A leucine on the face of a helix marked this site, with the binder's CDR2 side chains gathered around it. It belonged to the target, a putative amino acid ligase from Streptococcaceae, found clustered with an amidotransferase.

The target sequence: MSVAEFFGVAPEKIKAGFDKSRAVFGRQETFKIGDKSCTLVLIKNPVGASQALDMIKLAPYPFTLSVLLNANYADGIDTSWIWDANFEAVLDMDIPQAFAGGVRHSEIARRLRVTGYDENNITEAESLEDIMALIESQTTEHAYILATYTAMLQFREILASRHAVGKEMN

The starting binder, a nanobody: QVQLQESGGGLVQAGGSLRLSCAASAAIFSTKVMGWYRQAPGKERAAAAAATPRGVTVAADSVKGRFTISRDNAKNTVYLQMNSLKPEDTAVYYCAARSPLSPGEEYWGQGTQVTVSS

Structure prediction before any mutation:
């Protein structure tokens, strides 16, 4: 029984409300990496990132958290905005492993350490292929991936290529 | 055909060390995340450590500082150096090769028993 069915709301209305929330939280999409249920969320400013963190802390299951920070022109060169986002919310979440990715992975890793999240559970990888491999290597079944614009686009391109290859191989 | 070949398990006293090895074919090894997974009696299989093709590693909280995964690309072999072993490390250890880029394609070894006596 889905949460929507429990509250008596038709699945179509829940999906429509979810789609409208994209303007508030940035774009979200769900997909699989191996057997992992993954949700990719665009983050680009402190308000949107804080709202995404508030949404994902509602998840009723453990998940890995990946934060992918690029600083290409289209993302904005200045990444200091991550200090204005409420990453401290991760302390209220069940996150067995966190992955810091993208070109500015060290800045995200530092941001997570300052929250008080256990630094021994933070792994850095610049390459998005490595982030996907790390997610798949875990036995944790769910993943949330927060990504800046060009990291999100690169992630989606890799997924699209993998999906086509997987269909042929299956 | 044997795709992954594990070795190095055995019986060891608490506080001791073992080194597990897993040899793979070059085609499997070069493109896959190589990992060690363990299944203790009555428990579900859990990740112990993994290494990406580029050498990024992750380890479970319960083994950090004690277990080190490494890759030897020249030999297509991944190792798990297990130090300061505890009785709770007793499990069957499996080598696996997994790829997010080729969904549904993964390889598992036969497993090697590690027993840590108190």
């Amino acid at each position: 029984m889905s949460v929507a069915e429990f509250f008596g709301v038709a699945p179509e209305k829940i999906k429509a409300g979810f789609d409208k929330s994209r303007a508030v939280f940035g774009r979200q999409e769900t997909f699989k990496i191996g057997d992992k249920s993954c949700t990719l969320v665009l983050i680009k400013n402190p308000v949107g990132a804080s709202q995404a963190l508030d949404m994902i802390k509602l998840a009723p299951y453990p998940f890995t958290l990946s934060v992918l920070l690029n600083a290409n022109y289209a993302d904005g060169i200045d990444t200091s905005w991550i200090w204005d986002a409420n990453f401290e919310a991760v302390l209220d979440m069940d996150i067995p492993q966190a992955f810091a990715g993208g070109v500015r992975h060290s800045e995200i890793a530092r941001r997570l350490r300052v929250t008080g999240y256990d630094e021994n559970n933070i792994t850095e990888a610049e390459s998005l292929e490595d982030i996907m491999a790390l997610i798949e290597s875990q036995t944790t079944e769910h993943a949330y991936i927060l990504a800046t614009y060009t990291a999100m686009l690169q992630f989606r391109e890799i997924l699209a290529s993998r999906h086509a290859v997987g269909k042929e191989m299956n | 055909q044997v795709q992954l070949q594990e070795s190095g398990g055995g019986l060891v006293q608490a506080g001791g060390s073992l080194r597990l090895s897993c040899a793979a074919s070059a085609a499997i090894f070069s493109t896959k995340v190589m990992g060690w997974y363990r299944q203790a009696p009555g428990k579900e299989r859990a990740a112990a450590a993994a290494a990406t093709p580029r050498g990024v590693t992750v380890a479970a909280d319960s083994v950090k500082g004690r277990f080190t995964i490494s890759r030897d690309n020249a030999k297509n072999t991944v190792y798990l150096q297990m130090n300061s072993l505890k009785p709770e490390d007793t499990a069957v250890y499996y080598c696996a090769a997994r790829s997010p880029l080729s969904p549904g394609e993964e390889y598992w070894g036969q497993g090697t028993q590690v027993t840590v006596s108190s």

Each effect described here came from assessing a predicted interface, so structures and outcomes alike were computed, not measured. Numbering is sequential along each chain and follows no antibody scheme.

In the starting model, binder T52, V56 and V58 rested on that leucine, target L134. In CDR3, binder R98 and P100 met the same helix around target E136, while binder L101 lay against target R162. Each mutant was compared with the parent sequence, meaning the best design up to that point.

The CDR2 mutant V58K was predicted to bind much more weakly. Valine had rested against target L134, whereas with lysine the binder could not be placed reliably. A long, charged side chain probably fitted poorly beside the leucine, and the mutation was dropped.

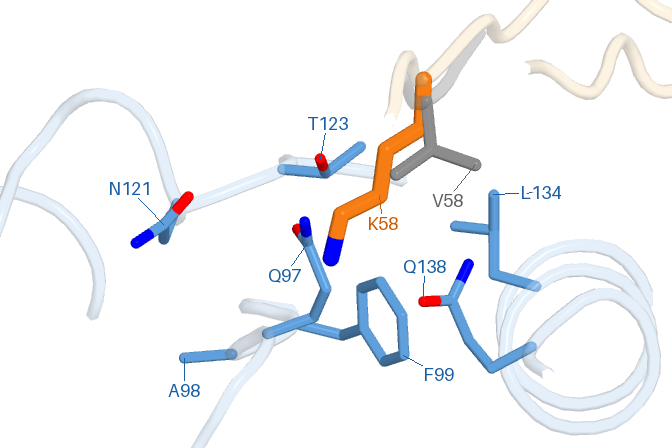
V58K is shown near target Q97, L134 and Q138, with the old side chain gray, the new one orange and target residues blue. Here and below, any dashes link polar atoms that lie close in one sampled model; some don't hold up in repeat predictions, and the text doesn't count them.

V56I, also in CDR2, gave tighter predicted binding. Valine had touched target A125 and L134; isoleucine kept both and also reached target D130. Its extra carbon plausibly filled space between strand and helix while preserving a branched, nonpolar shape. V56I joined the parent sequence.

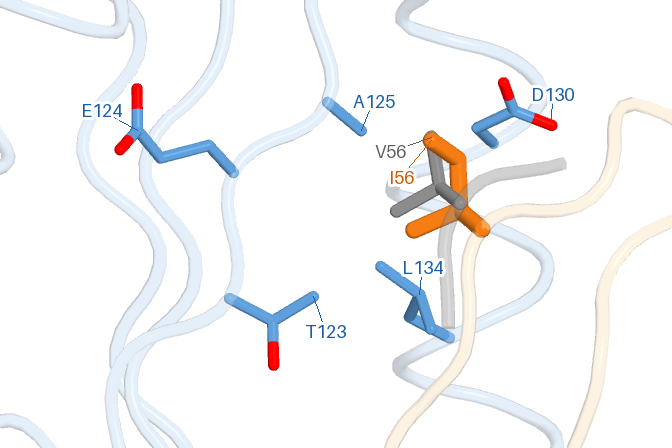
V56I is shown with target A125, D130 and L134.

With R54Q, the nanobody was predicted to bind far more weakly. This CDR2 arginine had hydrogen-bonded to target S127 and lain against target D130. Glutamine, shorter and neutral, may have been a poor substitute in that acidic neighborhood, though the mutant gave no dependable structure to inspect. Arginine stayed.

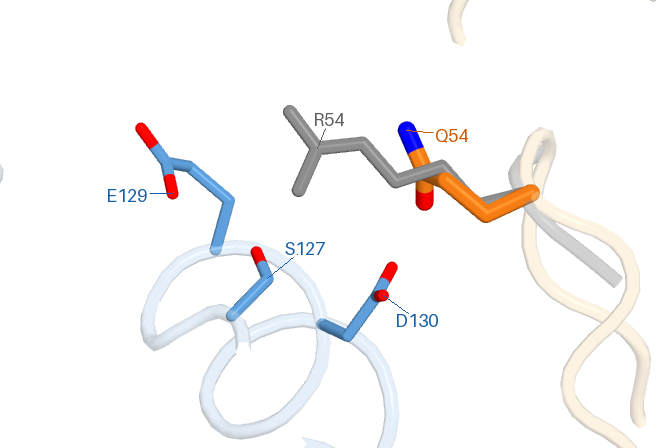
R54Q is shown beside target S127, E129 and D130.

R54Y made predicted binding much weaker than that of the parent sequence. No clear arrangement replaced arginine's contacts with target S127 and D130. Tyrosine can donate a hydrogen bond, but its rigid ring may have held the hydroxyl away from a useful partner.

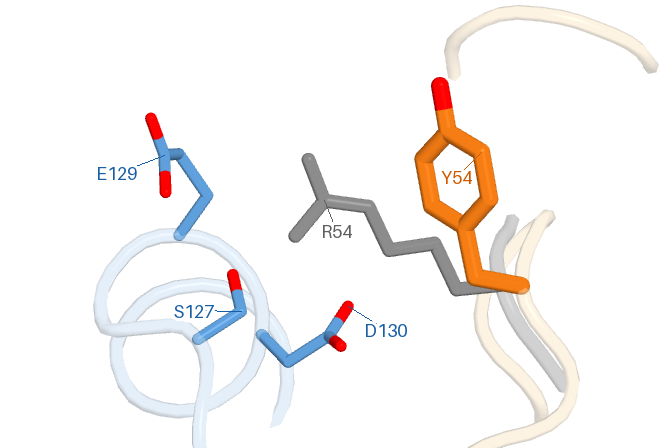
R54Y appears alongside target S127, E129 and D130.

The mutant combining T52V and R54P in CDR2 with S99R in CDR3 was predicted to bind much more weakly, and its placement was uncertain. Valine lacked the hydroxyl through which binder T52 had bonded to target D130, and proline could not reproduce arginine's bond to target S127. Binder S99 had only grazed target E136. Any of these mutations could have contributed, and none was kept.

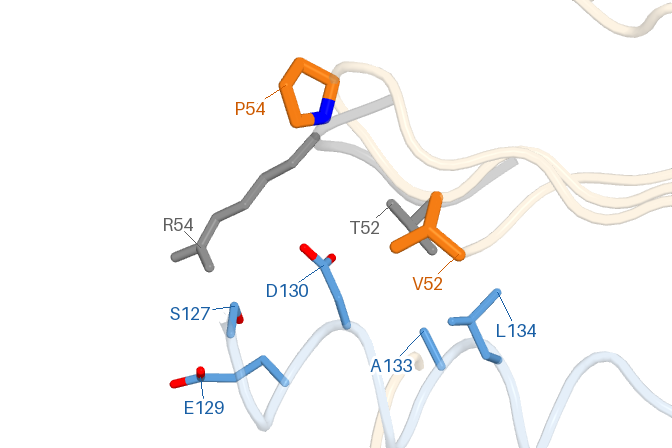
T52V and R54P are shown with target S127, D130, A133 and L134.

Together, A50H in CDR2, R54Y and S99R led to far weaker predicted binding. The small binder residues A50 and S99 had just brushed target S137 and E136, respectively, and the bulkier mutant found no convincing position. Since R54Y had been costly alone, this revealed little about the other mutations.

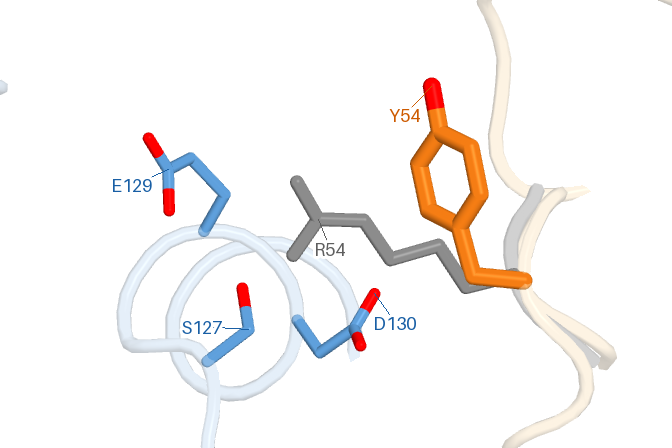
R54Y is drawn near target S127, E129 and D130.

For R54G, the prediction was much weaker binding. Glycine removed the side chain that had met target S127 and D130, and the complex became ill-defined. Crowding could hardly explain this case; the loss of a polar contact or a floppier loop seemed more likely. The parent sequence stood.

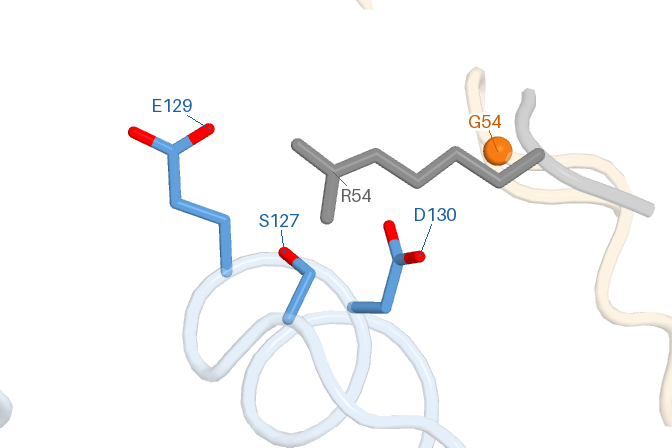
R54G is shown with target S127, E129 and D130.

The V58A mutant was predicted to bind far more weakly. In the parent sequence, valine lay against target Q97 as well as L134, but alanine yielded no trustworthy placement. A lone methyl group probably gave up that packing and offered nothing in exchange.

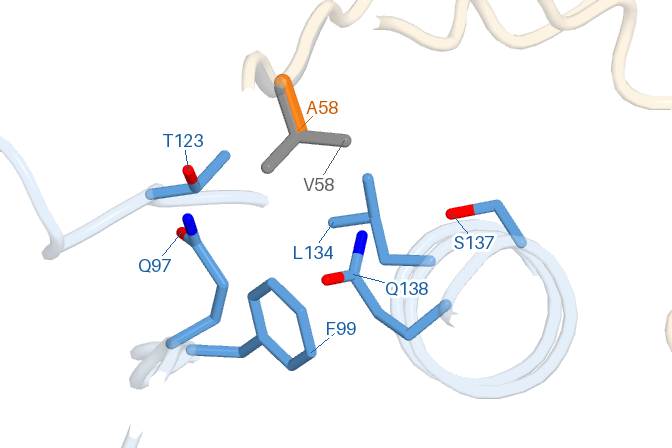
V58A appears among target Q97, T123, L134 and Q138.

Changing CDR3 with R98Y, L101Y and E106D greatly weakened predicted binding and left the binder's position unresolved. In the parent sequence, binder R98 formed a salt bridge with target E136 and hydrogen-bonded to its backbone. Tyrosine could not supply that charge. L101Y enlarged the residue facing target R162, while E106D retained a negative charge that had sat near target E136. Their separate costs were unknown.

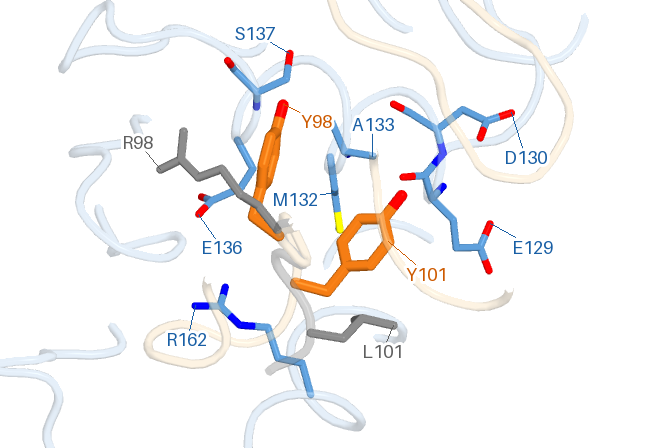
L101Y and R98Y are shown with target M132, E136 and R162.

R98T alone was predicted to bind much more weakly, with no reliable model of the complex. Threonine removed a possible repulsion from target K36, but it lacked the length and charge with which arginine had gripped target E136. That grip apparently outweighed the repulsion, and arginine was retained.

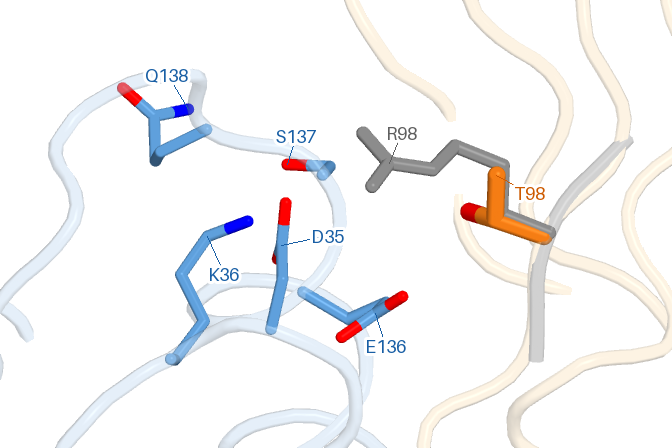
R98T is drawn beside target D35, K36 and E136.

The mutant carrying R54S, V58N and L101D was predicted to bind much more tightly. Binder S54 hydrogen-bonded to target D130, replacing arginine's bond to target S127. Binder N58 still rested on target L134, as valine had, and added hydrogen bonds to target Q97, T123 and Q138. Its compact amide seemed well suited to the polar rim around the leucine. Binder D101 preserved the packing against target R162 and added a salt bridge to it, while the backbone of binder A59 lost its bond to target Q97.

All three mutations entered the parent sequence, and none could be credited alone. Positions 54 and 58 had thus accepted change after all: a few poor substitutions had not made the original residues irreplaceable.

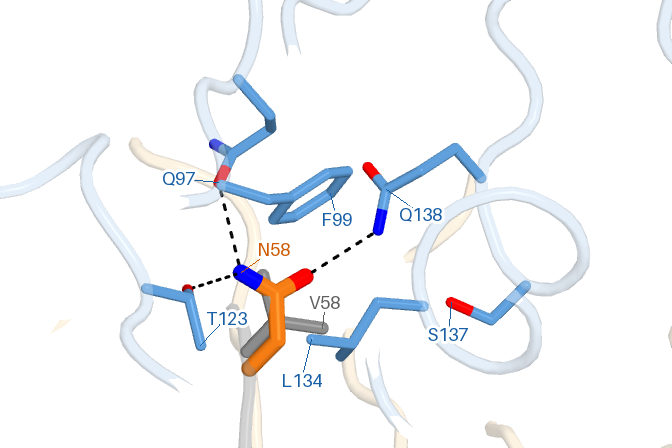
V58N is shown among target Q97, T123, L134 and Q138.

P100I in CDR3 tightened predicted binding. Proline had touched target M132 and A133 and made a backbone hydrogen bond with target G34. Isoleucine kept these and extended to target I33 and R162, apparently filling a largely nonpolar hollow. Nearby, binder D101 gained a backbone bond with target G34 and binder S102 settled against target K32, perhaps because removing proline freed the loop. Although binder E106 came near the like charge of target D35, P100I was carried forward.

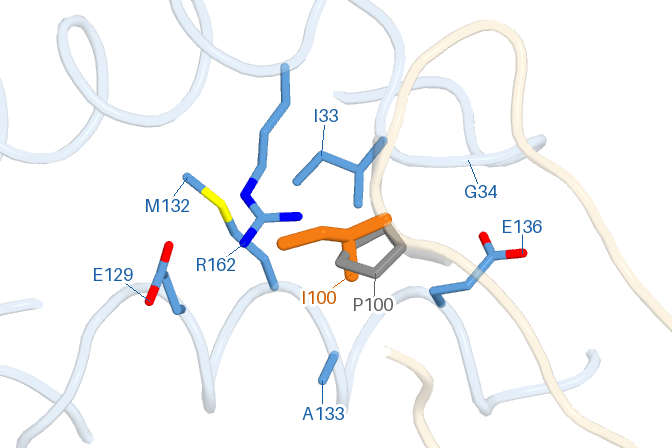
P100I appears with target I33, G34, M132, A133 and R162.

With R98H, D101L and S102Y in CDR3, the nanobody was predicted to bind far more weakly, and no credible complex emerged. Binder R98 had formed salt bridges with target D35 and E136, and binder D101 with target R162. Mostly neutral histidine and nonpolar leucine probably forfeited those pairings, while tyrosine may have been too large beside target K32. The set was discarded.

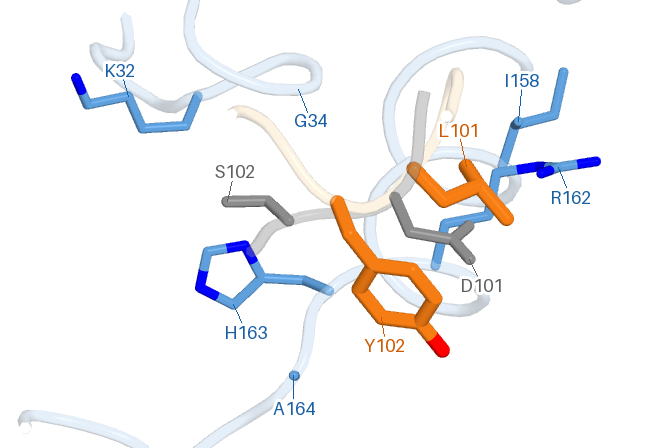
S102Y and D101L are shown near target K32, G34 and R162.

The CDR3 combination P103I, G104Y and E106Q was predicted to bind much more weakly than the parent sequence. Binder P103 had no consistent partner, binder G104 only skimmed target G34, and binder E106 sat near the acidic target residues D35 and E136. These contacts did not explain the loss, and the mutant's placement was uncertain. Replacing proline and glycine may have disturbed the loop's shape.

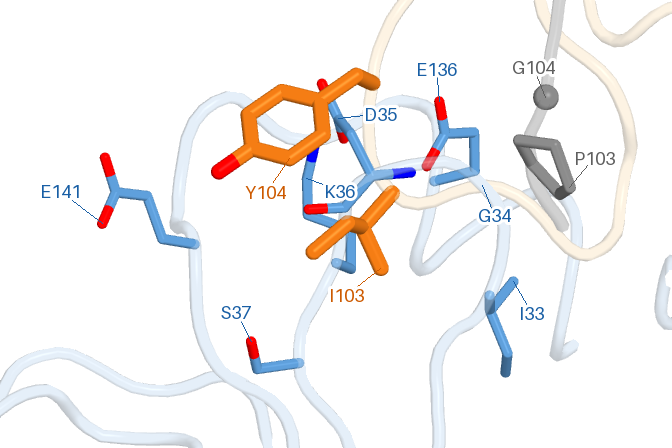
P103I and G104Y are drawn with target G34, D35 and E136.

A59R, at the end of CDR2, weakened predicted binding sharply. Alanine had lightly touched target Q97 and N120. With arginine, the binder shifted and this position made a backbone hydrogen bond to target K167, while CDR3 lost its bonds to target G34 and its contact with target K32. The larger residue may not have fitted the earlier arrangement, so alanine remained.

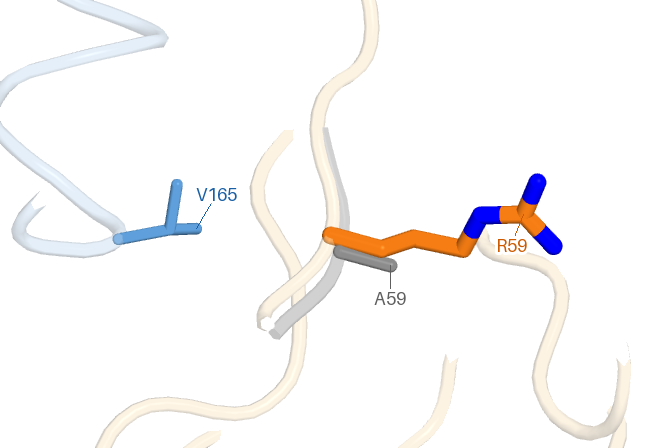
A59R is shown with target V165.

Much weaker binding was predicted for N58H in CDR2. Asparagine had bonded to target Q97, T123 and Q138 while lying on target L134; histidine left the complex poorly defined. Its larger ring presents donors and acceptors in different directions, suggesting that size and geometry mattered here beyond polarity. Asparagine was kept.

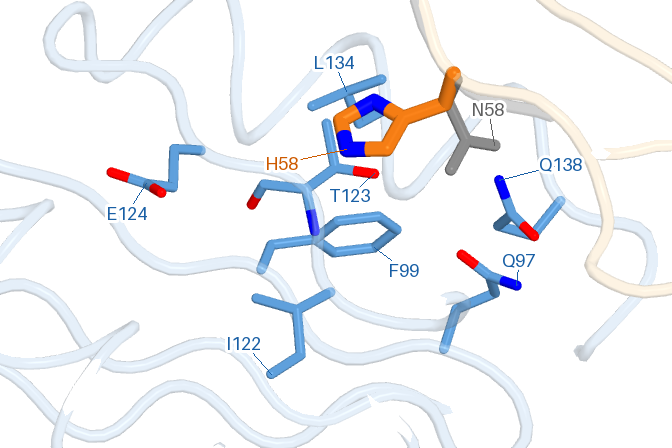
N58H appears among target Q97, T123, L134 and Q138.

The mutant with V33S in CDR1, A50V in CDR2 and D101E in CDR3 was predicted to bind far more weakly. Binder V33 had nestled against target A133 and S137, which serine scarcely reached, although binder V50 now met target S137 more fully than alanine had. Despite its unchanged charge, binder E101 lost the salt bridge to target R162 and the backbone bond to target G34.

Elsewhere, binder D61 and I100 gained packing against target N121 and E136, respectively, while binder T52 and S102 lost theirs against target D130 and K32. The losses presumably outweighed the gains, but no single mutation could be blamed, and the parent sequence stood.

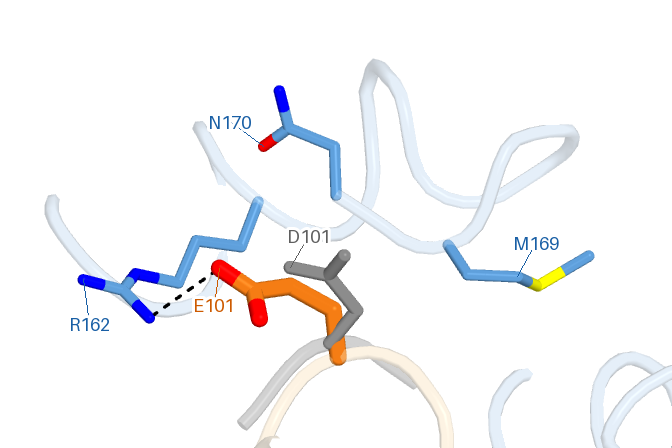
D101E is shown near target R162, M169 and N170.

P103E in CDR3 was predicted to bind much more weakly. Proline had made no lasting target contact, whereas glutamate hydrogen-bonded to target S21 with the nanobody in a different orientation. Proline may have supported the original interface indirectly by shaping the loop, and it was retained.

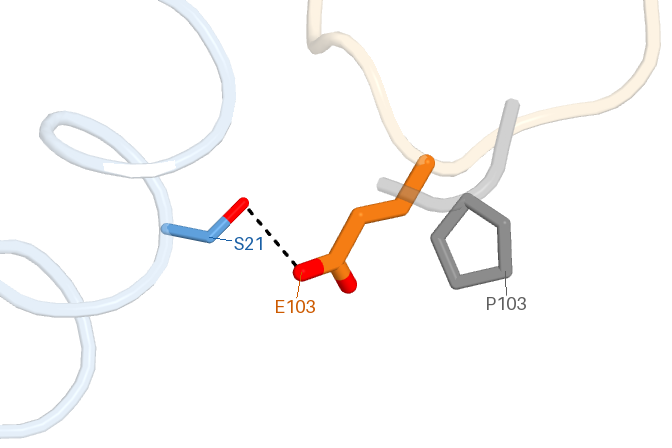
P103E is drawn beside target S21.

The best design overall carried R54S, V56I, V58N, P100I and L101D. It was predicted to bind much more tightly than the starting nanobody, through a confidently modelled interface.

Its sequence: QVQLQESGGGLVQAGGSLRLSCAASAAIFSTKVMGWYRQAPGKERAAAAAATPSGITNAADSVKGRFTISRDNAKNTVYLQMNSLKPEDTAVYYCAARSIDSPGEEYWGQGTQVTVSS

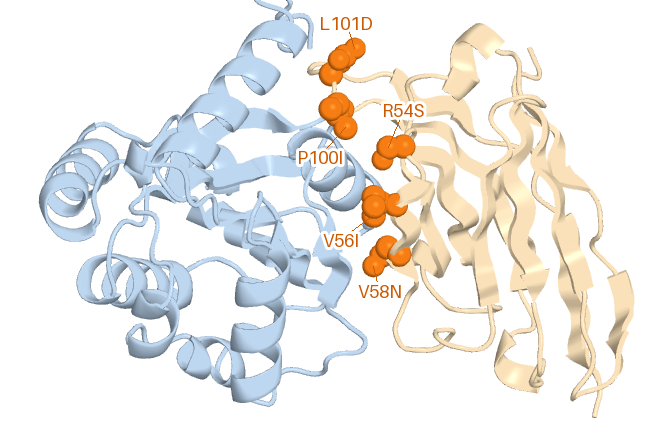
The whole final complex is shown with the target pale blue, the binder pale orange and side chains that differ from the start as orange spheres.

Around target D130 and L134, the predictions favored a CDR2 of compact polar residues beside a branched hydrophobic one. Binder T52 and S54 offered hydroxyls to target D130, binder I56 lay between target A125 and D130, and binder N58 covered the leucine while bonding to its polar rim. Further along the helix, binder V33 and framework Y37 met target S137.

In CDR3, they favored arginine at binder position 98 for target D35 and E136, isoleucine at 100 for the hollow by target I33 and M132, and aspartate at 101 for target R162. The gains from I56 and I100 were each shown alone, whereas those from S54, N58 and D101 came as a set.

The predictions disfavored lysine, alanine or histidine at binder position 58, glutamine, tyrosine or glycine at 54, arginine at 59, and the loss of R98 or P103. Overall, they favored side chains closely matched to their partners in length and charge, on a CDR3 loop that kept its backbone against target G34.